Client: My target is the Gnk2-homologous domain of cysteine-rich receptor-like protein kinase 21 from Arabidopsis thaliana.

The target sequence: APTCIQRSDFFKANGPYDINLRAMLSSLPSRVKDNEGFYKTPFKPGPNIAHGLGMCSRGTTTQDCSDCITSVSHTLLHTCPNQAEAIDWSSGDSLCLVRYSNHLI

The starting design, a 72-residue minibinder: SAIRRTMRRLARLRRRLQAEFNAYVAAPESASDADFVRRVQRLFAKMQKLIVRLKRLQAIARANGLDPKGNN

Predicted complex (target, then binder):
């Protein structure tokens, strides 16, 4: 089940954090599959930086990992609208986790 | 049956995973992200082994003319 971090700030729809978050989450499936099932965004200073982390269970195929991260990211944005930090994990057969935050992770 | 026992083990691990998420959300300032990730990876590894075993058991049941739910 998705977990919206209740202490997080809310961001403005279509604001710079929203744009950066969606761009980061869009890149995450390929990043995770290309880095052996674990990827954490590099540190970047800035007020609108979206930090992300994705992981797939060991033994997940590259395609299943990419699909899982894509699906969880989509569900997360739908379930936790405008939350600056959130985390979710898959409910299906493939096991993966996505987390994002406006704070360094 | 082996299928049902494996499914029950998976259900228990899924409950533990949800508990880890709930604890992390409730106290994110005191929880180490690295420790959380390590705990989730350990649970994922256990769950993956059981998913593989379940798929093997279901394939054996189908090969022997049984319903994959074990109803035959």
């Amino acid at each position: 089940a998705p977990t919206c971090i209740q202490r997080s700030d809310f961001f403005k729809a279509n604001g710079p954090y929203d744009i950066n978050l969606r761009a980061m989450l869009s890149s995450l499936p390929s990043r995770v599959k290309d880095n052996e099932g674990f990827y954490k965004t590099p540190f970047k200073p800035g007020p609108n930086i979206a930090h992300g982390l994705g992981m797939c269970s060991r033994g997940t195929t590259t395609q299943d990992c990419s699909d899982c991260i894509t699906s969880v990211s989509h569900t997360l944005l739908h379930t936790c609208p405008n939350q600056a930090e959130a985390i979710d994990w898959s409910s299906g057969d493939s096991l993966c986790l996505v987390r994002y935050s406006n704070h360094l992770i | 049956s082996a299928i049902r026992r494996t499914m029950r083990r998976l259900a228990r691990l899924r409950r533990r995973l949800q508990a880890e998420f709930n604890a992390y959300v409730a106290a994110p300032e005191s929880a180490s992200d690295a420790d959380f990730v390590r705990r989730v990876q350990r649970l994922f590894a256990k769950m993956q082994k059981l998913i593989v075993r379940l798929k093997r058991l279901q394939a054996i049941a189908r090969a022997n003319g049984l319903d994959p739910k074990g109803n035959n």

What is the site like?

Consultant: It is a largely hydrophobic strand surface formed by target M55, I87, W89 and L97, with R99 and the loop residue L95 nearby. The binder covers it with two helices: the first presents L17, F21, Y24 and V25, and the second F36, V40, F44, M47 and I51, among others. All structures and outcomes here are computed, and none is measured. Each design is ranked against its parent, the best design so far.

Client: What would you expect V37Q to do to the strength of binding?

Consultant: Probably nothing. On helix 2, V37 rests against target M55. Glutamine keeps that contact and also reaches target F38, without a clear benefit, so the starting design remains the parent.

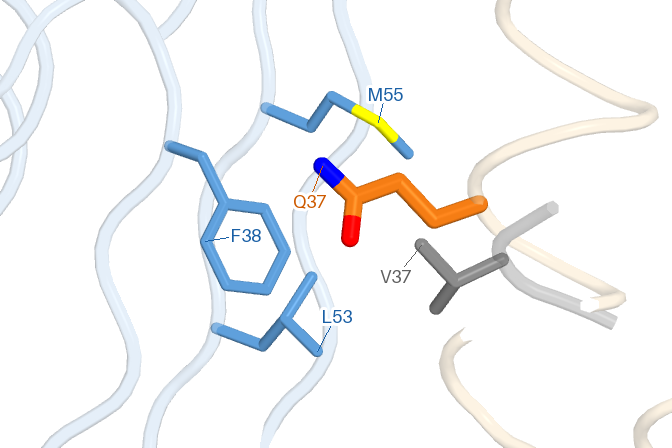
V37Q beside target F38, L53 and M55, with the old side chain gray, the new one orange and target residues blue. Throughout, dashed lines are the polar contacts of just the one model drawn; the discussion ignores those that don't recur across predictions.

Client: Would you class binding with F44K as increased, decreased or unchanged?

Consultant: Greatly decreased, by prediction. F44 on helix 2 lies against target M55, S57, L95, C96 and L97. With lysine the binder has no reliable placement, plausibly because a charge is costly to bury in this mostly nonpolar patch.

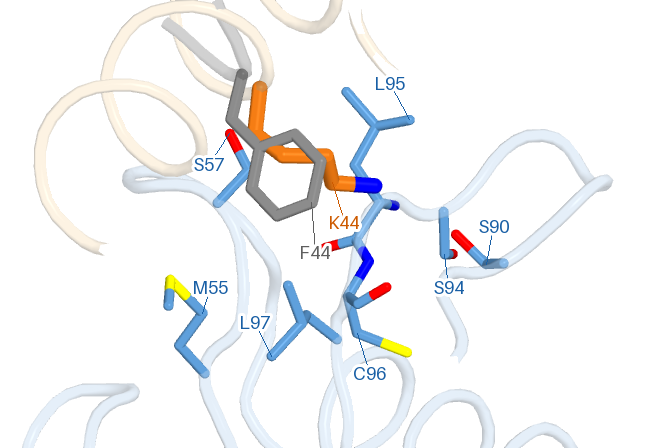
F44K laid onto the parent's pose, near target M55, S57, L95 and L97.

Client: What outcome would you anticipate for E29F?

Consultant: Essentially no change in predicted binding. E29 sits in a binder loop and only grazes target R7, and phenylalanine finds no lasting partner there.

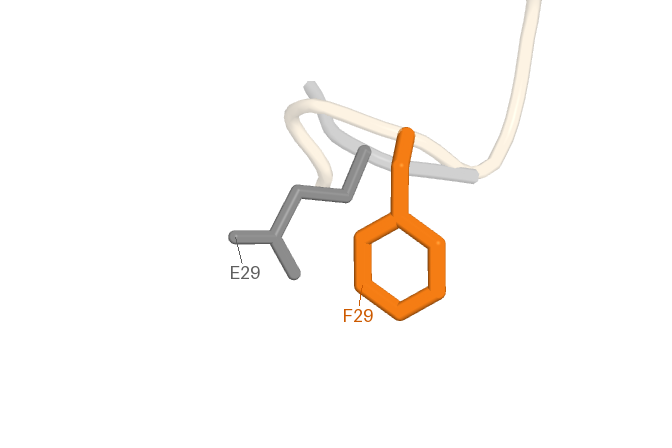
E29F with the old binder laid onto the new pose and no target residue close enough to draw.

Client: Do Y24D and F44M together weaken the interaction?

Consultant: Yes, they are predicted to weaken it. Y24 on helix 1 lies against target I87 and R99 and hydrogen-bonds to the latter, while F44 covers the hydrophobic patch. With both rings gone the pose is uncertain, and I cannot divide the blame.

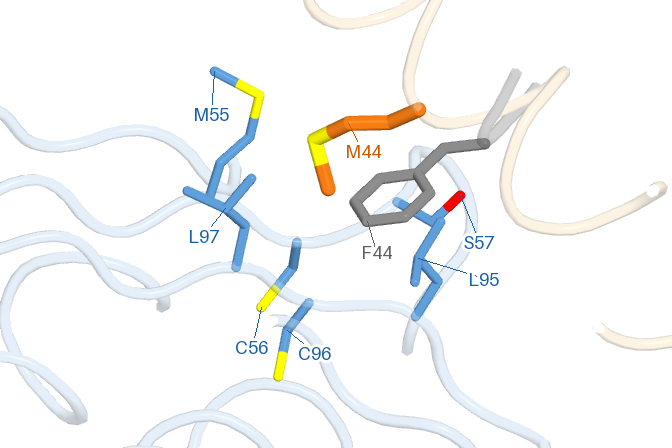
F44M among target M55, S57, L95 and L97.

Client: Does F44I do anything to binding at all?

Consultant: Yes, it sharply weakens modelled binding, and no dependable pose emerges. Isoleucine is hydrophobic, but its short, branched shape probably cannot span target M55, L95 and L97 as the ring does.

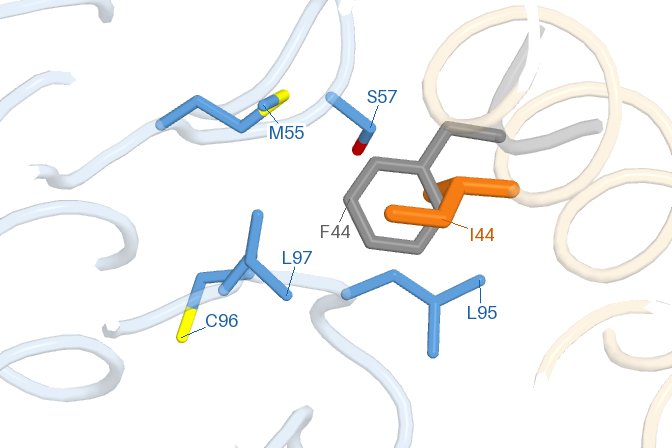
F44I beside target M55, S57, L95, C96 and L97.

Client: Does the Q48H design bind more tightly than the parent?

Consultant: Yes, it is predicted to. Q48 on helix 2 only brushes target S57, R58 and L95, whereas histidine settles against target G59. Glycine leaves the backbone accessible, which may suit a flat ring. Binder Q18 also gains a hydrogen bond to target W89. This design becomes the parent.

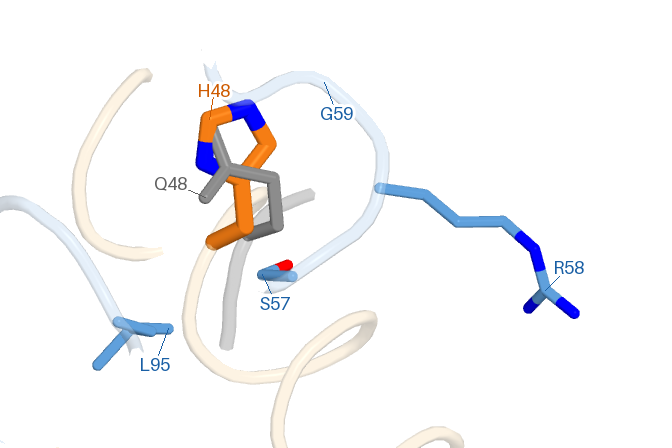
Q48H near target S57, R58, G59 and L95.

Client: What would you expect Q41V with F44D to do to binding?

Consultant: Probably weaken it severely. In the parent, both helix 2 residues touch target M55, and the variant cannot be placed with confidence. Aspartate in the nonpolar patch is the likely trouble, although the pair does not isolate it.

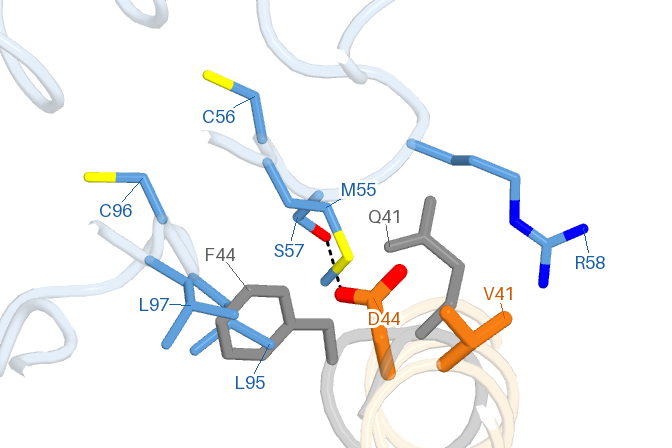
Q41V and F44D near target M55, S57, R58, L95 and L97.

Client: How would you classify the effect of A45S?

Consultant: Predicted binding is about unchanged. A45 on helix 2 scarcely reaches target S57, and serine makes no stable contact, so its hydroxyl seems to have nothing to work with.

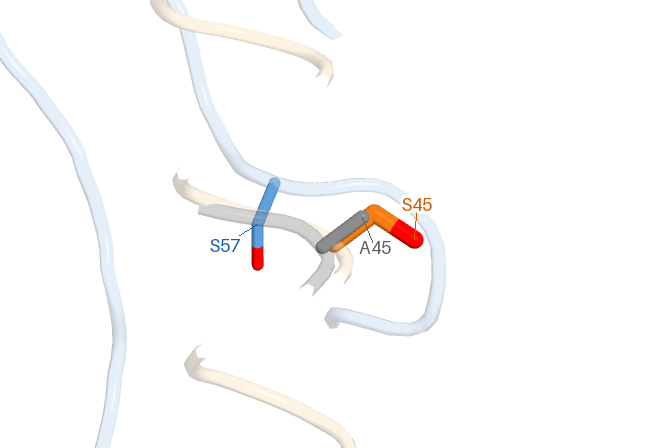
A45S beside target S57.

Client: If I tried F36Y, what would you anticipate?

Consultant: A decline in computed binding. F36 on helix 2 presses on target I87, but tyrosine only skims I87 and L97. Binder Y24 also loses target I87, binder F21 loses target D88, and binder Q18 trades its hydrogen bond to target W89 for simple packing. The added hydroxyl may fit poorly on this nonpolar surface and disturb its neighbours.

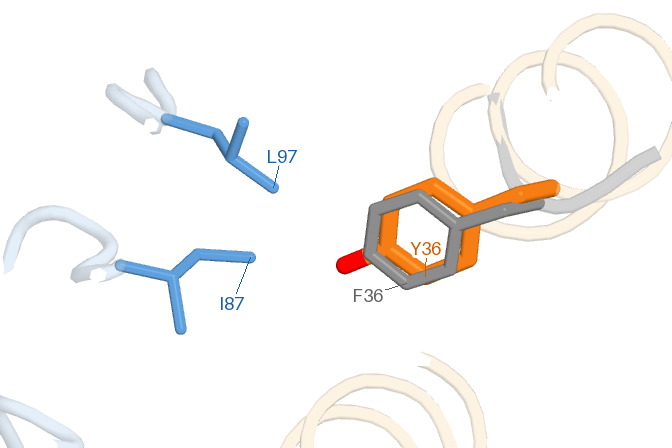
F36Y beside target I87 and L97.

Client: Does combining R14A and V25L weaken the interaction?

Consultant: Yes, the modelled interaction weakens, and the pose shifts. On helix 1, position 14 still touches target W89, but L25 meets target R99 and I105, where V25 met T3, I5 and R7. New hydrogen bonds join binder Y24 to target K40 and binder Q41 to target C56, while the one from binder Q18 to target W89 goes. Leucine's bulk might drive the shift, but either substitution could contribute.

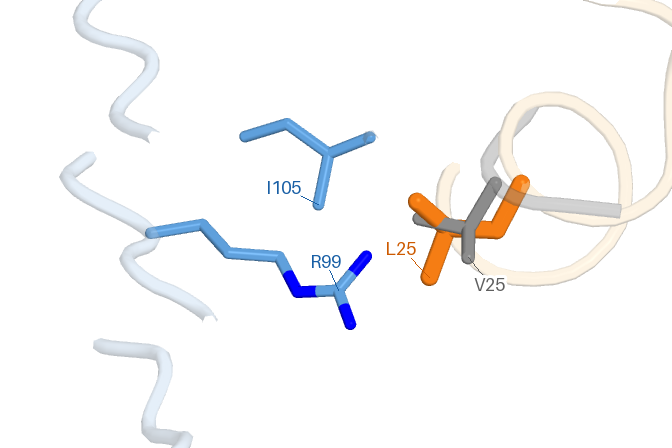
V25L near target R99 and I105, with the old binder laid onto the new pose.

Client: Does F44V do anything to binding?

Consultant: Yes, it is expected to weaken it greatly. The ring's contacts from target M55 to L97 give way to an unresolved pose. Like isoleucine, valine probably lacks the necessary reach and flat face.

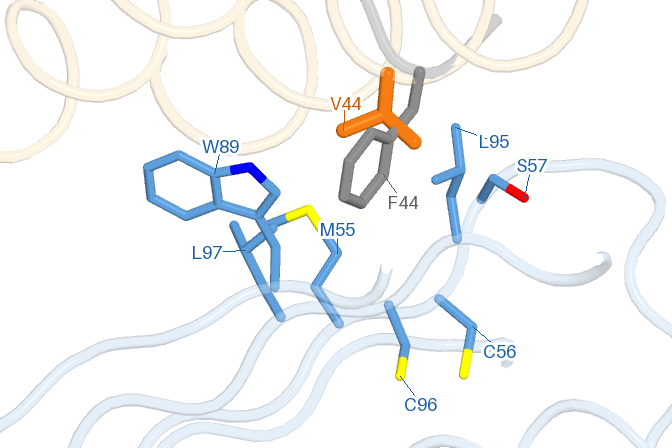
F44V among target M55, W89, L95 and L97.

Client: Does the design with D33T and K69N bind more tightly than the parent?

Consultant: Yes, its predicted binding is tighter. D33 on helix 2 forms a salt bridge with target R99 in the starting design, but in the parent it merely grazes target I105. Threonine lightly touches target L53, R99 and I105, and may suit that partly nonpolar spot better. Loop position 69 has no persistent target contact either way, yet neither substitution can take sole credit. Both are carried forward.

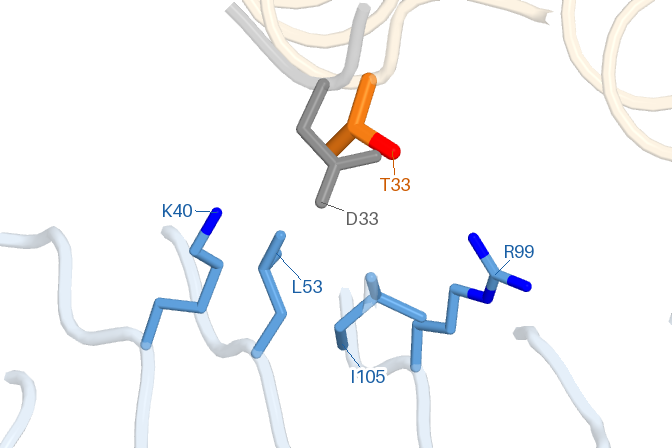
D33T near target K40, L53, R99 and I105.

Client: What would you expect from F44I in this new parent?

Consultant: Probably much weaker binding again. Without the ring on the patch around target L95, the placement is still unreliable, so the substitutions carried forward do not compensate.

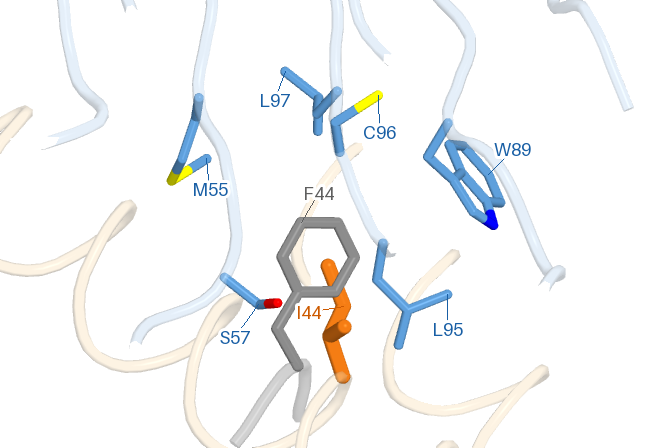
F44I near target M55, W89, L95 and L97.

Client: Is binding with F44H increased, decreased or unchanged?

Consultant: Strongly decreased, in the predictions. Histidine keeps target S57, L95 and C96 but loses M55 and L97. A ring alone is apparently insufficient when it is smaller and more polar.

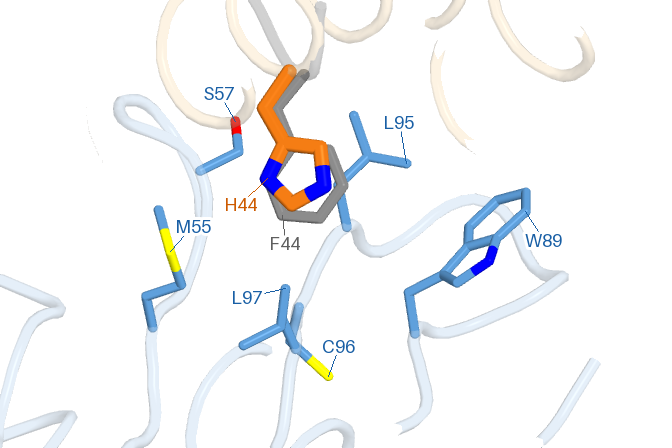
F44H among target M55, S57, L95, C96 and L97.

Client: What would you anticipate with F44W?

Consultant: A decline in predicted binding, though milder than with histidine. Tryptophan retains all of phenylalanine's partners and adds target C56, while binder F21 loses target D88. The contacts do not readily explain the decline; the larger ring may fit less comfortably.

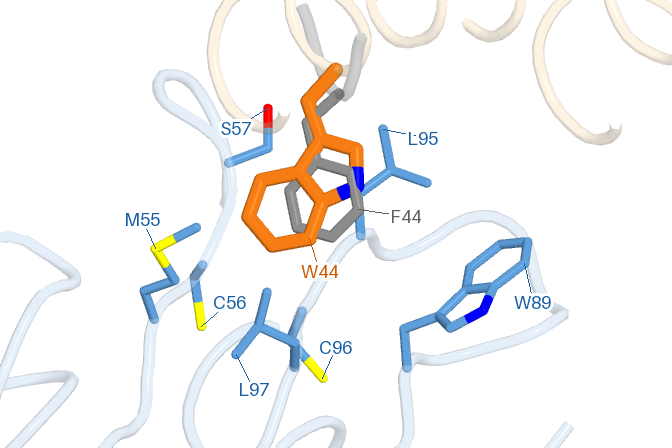
F44W among target M55, C56, W89, L95 and L97.

Client: Do A45I and I51A together weaken the interaction?

Consultant: Yes, the computed interaction is far weaker. On helix 2, I51 leans on target D93 and L95, and alanine loses both. Isoleucine at 45 finds no steady partner in place of the faint contact with target S57. Lost packing at 51 is the simplest explanation, though it is not isolated.

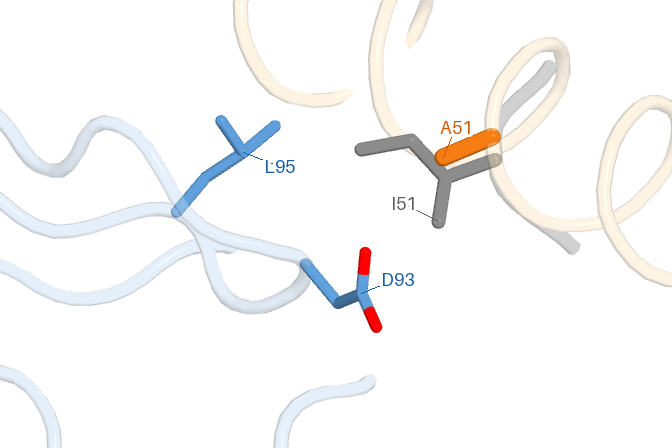
I51A beside target D93 and L95.

Client: Does M47W do anything to binding at all?

Consultant: Not really, it is predicted to be neutral. On helix 2, tryptophan keeps methionine's contact with target L95 and hydrogen-bonds to the backbone of target D93. Binder R14 and H48 gain contacts too, but binder I51 loses target L95 and binder F21 loses target D88. Gains and losses may cancel, and the parent keeps M47.

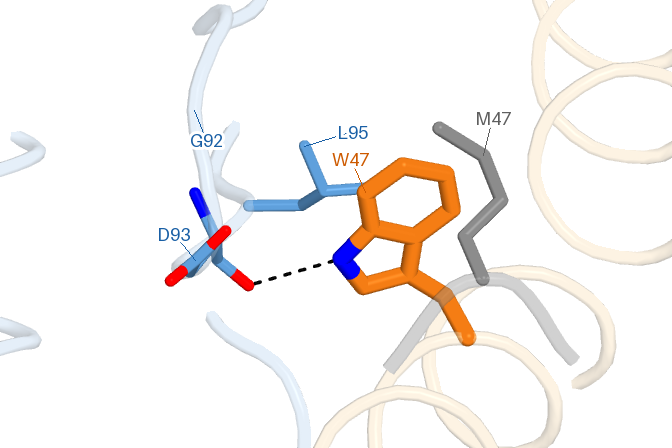
M47W near target G92, D93 and L95.

Client: Does the F21V design bind more tightly than the parent?

Consultant: Yes, far more tightly, by prediction. F21 on helix 1 touches target I87, D88, W89 and L97, whereas valine keeps only I87. Meanwhile binder F36 reaches target L97, binder F44 reaches target C56, and binder R14 hydrogen-bonds to the backbone of target S91. I infer that the bulky ring keeps other side chains from seating well. This design becomes the parent.

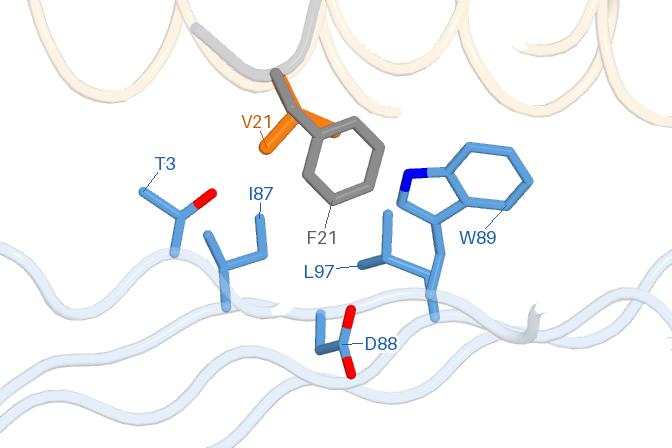
F21V among target T3, I87, D88, W89 and L97.

Client: What would you expect L17I to do to binding, if anything?

Consultant: Probably nothing. Both isomers rest against target W89 from helix 1. Nearby packing reshuffles: binder F44 exchanges target C56 for W89, while binder V40 and M47 lose target L97 and W89 respectively. The parent keeps L17.

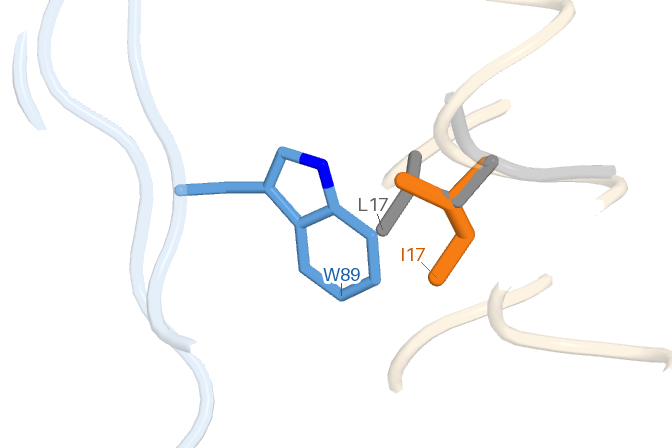
L17I beside target W89.

Client: Which design ranks best overall?

Consultant: The one carrying F21V, D33T, Q48H and K69N. It ranks far above the start in predicted binding, and its interface is modelled with confidence.

Its sequence: SAIRRTMRRLARLRRRLQAEVNAYVAAPESASTADFVRRVQRLFAKMHKLIVRLKRLQAIARANGLDPNGNN

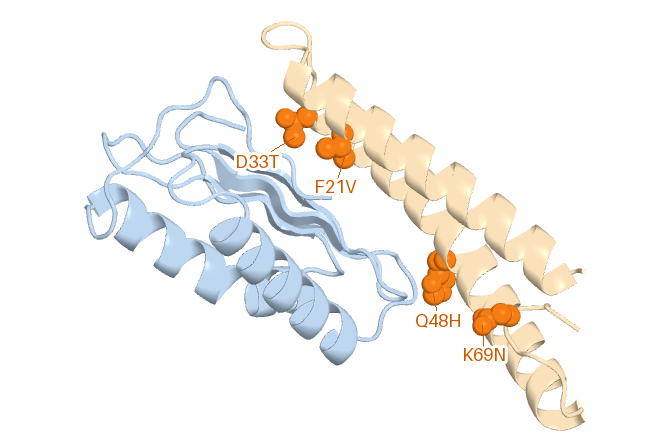
The whole final complex, with the target pale blue, the binder pale orange and side chains that differ from the start as orange spheres.

Client: So what does this target want from a binder?

Consultant: The predictions favor a hydrophobic face with carefully sized side chains. On helix 2, they prefer phenylalanine at 44, against target C56, S57, L95 and C96, and at 36, against target I87 and L97. Binder V37, V40 and Q41 cover target M55, while binder M47 and I51 cover target L95. On helix 1, they favor a small valine at 21 over target I87, in a design that keeps L17 on target W89, Y24 on target I87 and R99, and V25 on target T3 and I5.

Around that face, they favor histidine at 48 against target G59, and T33 with N69 as a pair. The best model also has hydrogen bonds from binder R14 to the target backbone at S91 and G92 and from binder Q18 to target A1 and W89, plus a salt bridge from binder K55 to target D93.

They argue against charged, polar, branched or oversized side chains at 44, a hydroxyl on the ring at 36, phenylalanine at 21 and, less certainly, trimming I51 or replacing Y24 or V25. The single substitutions at 17, 29, 37, 45 and 47 make little predicted difference, even where they add contacts, so the fit of the whole face appears to matter more than how much any one side chain touches.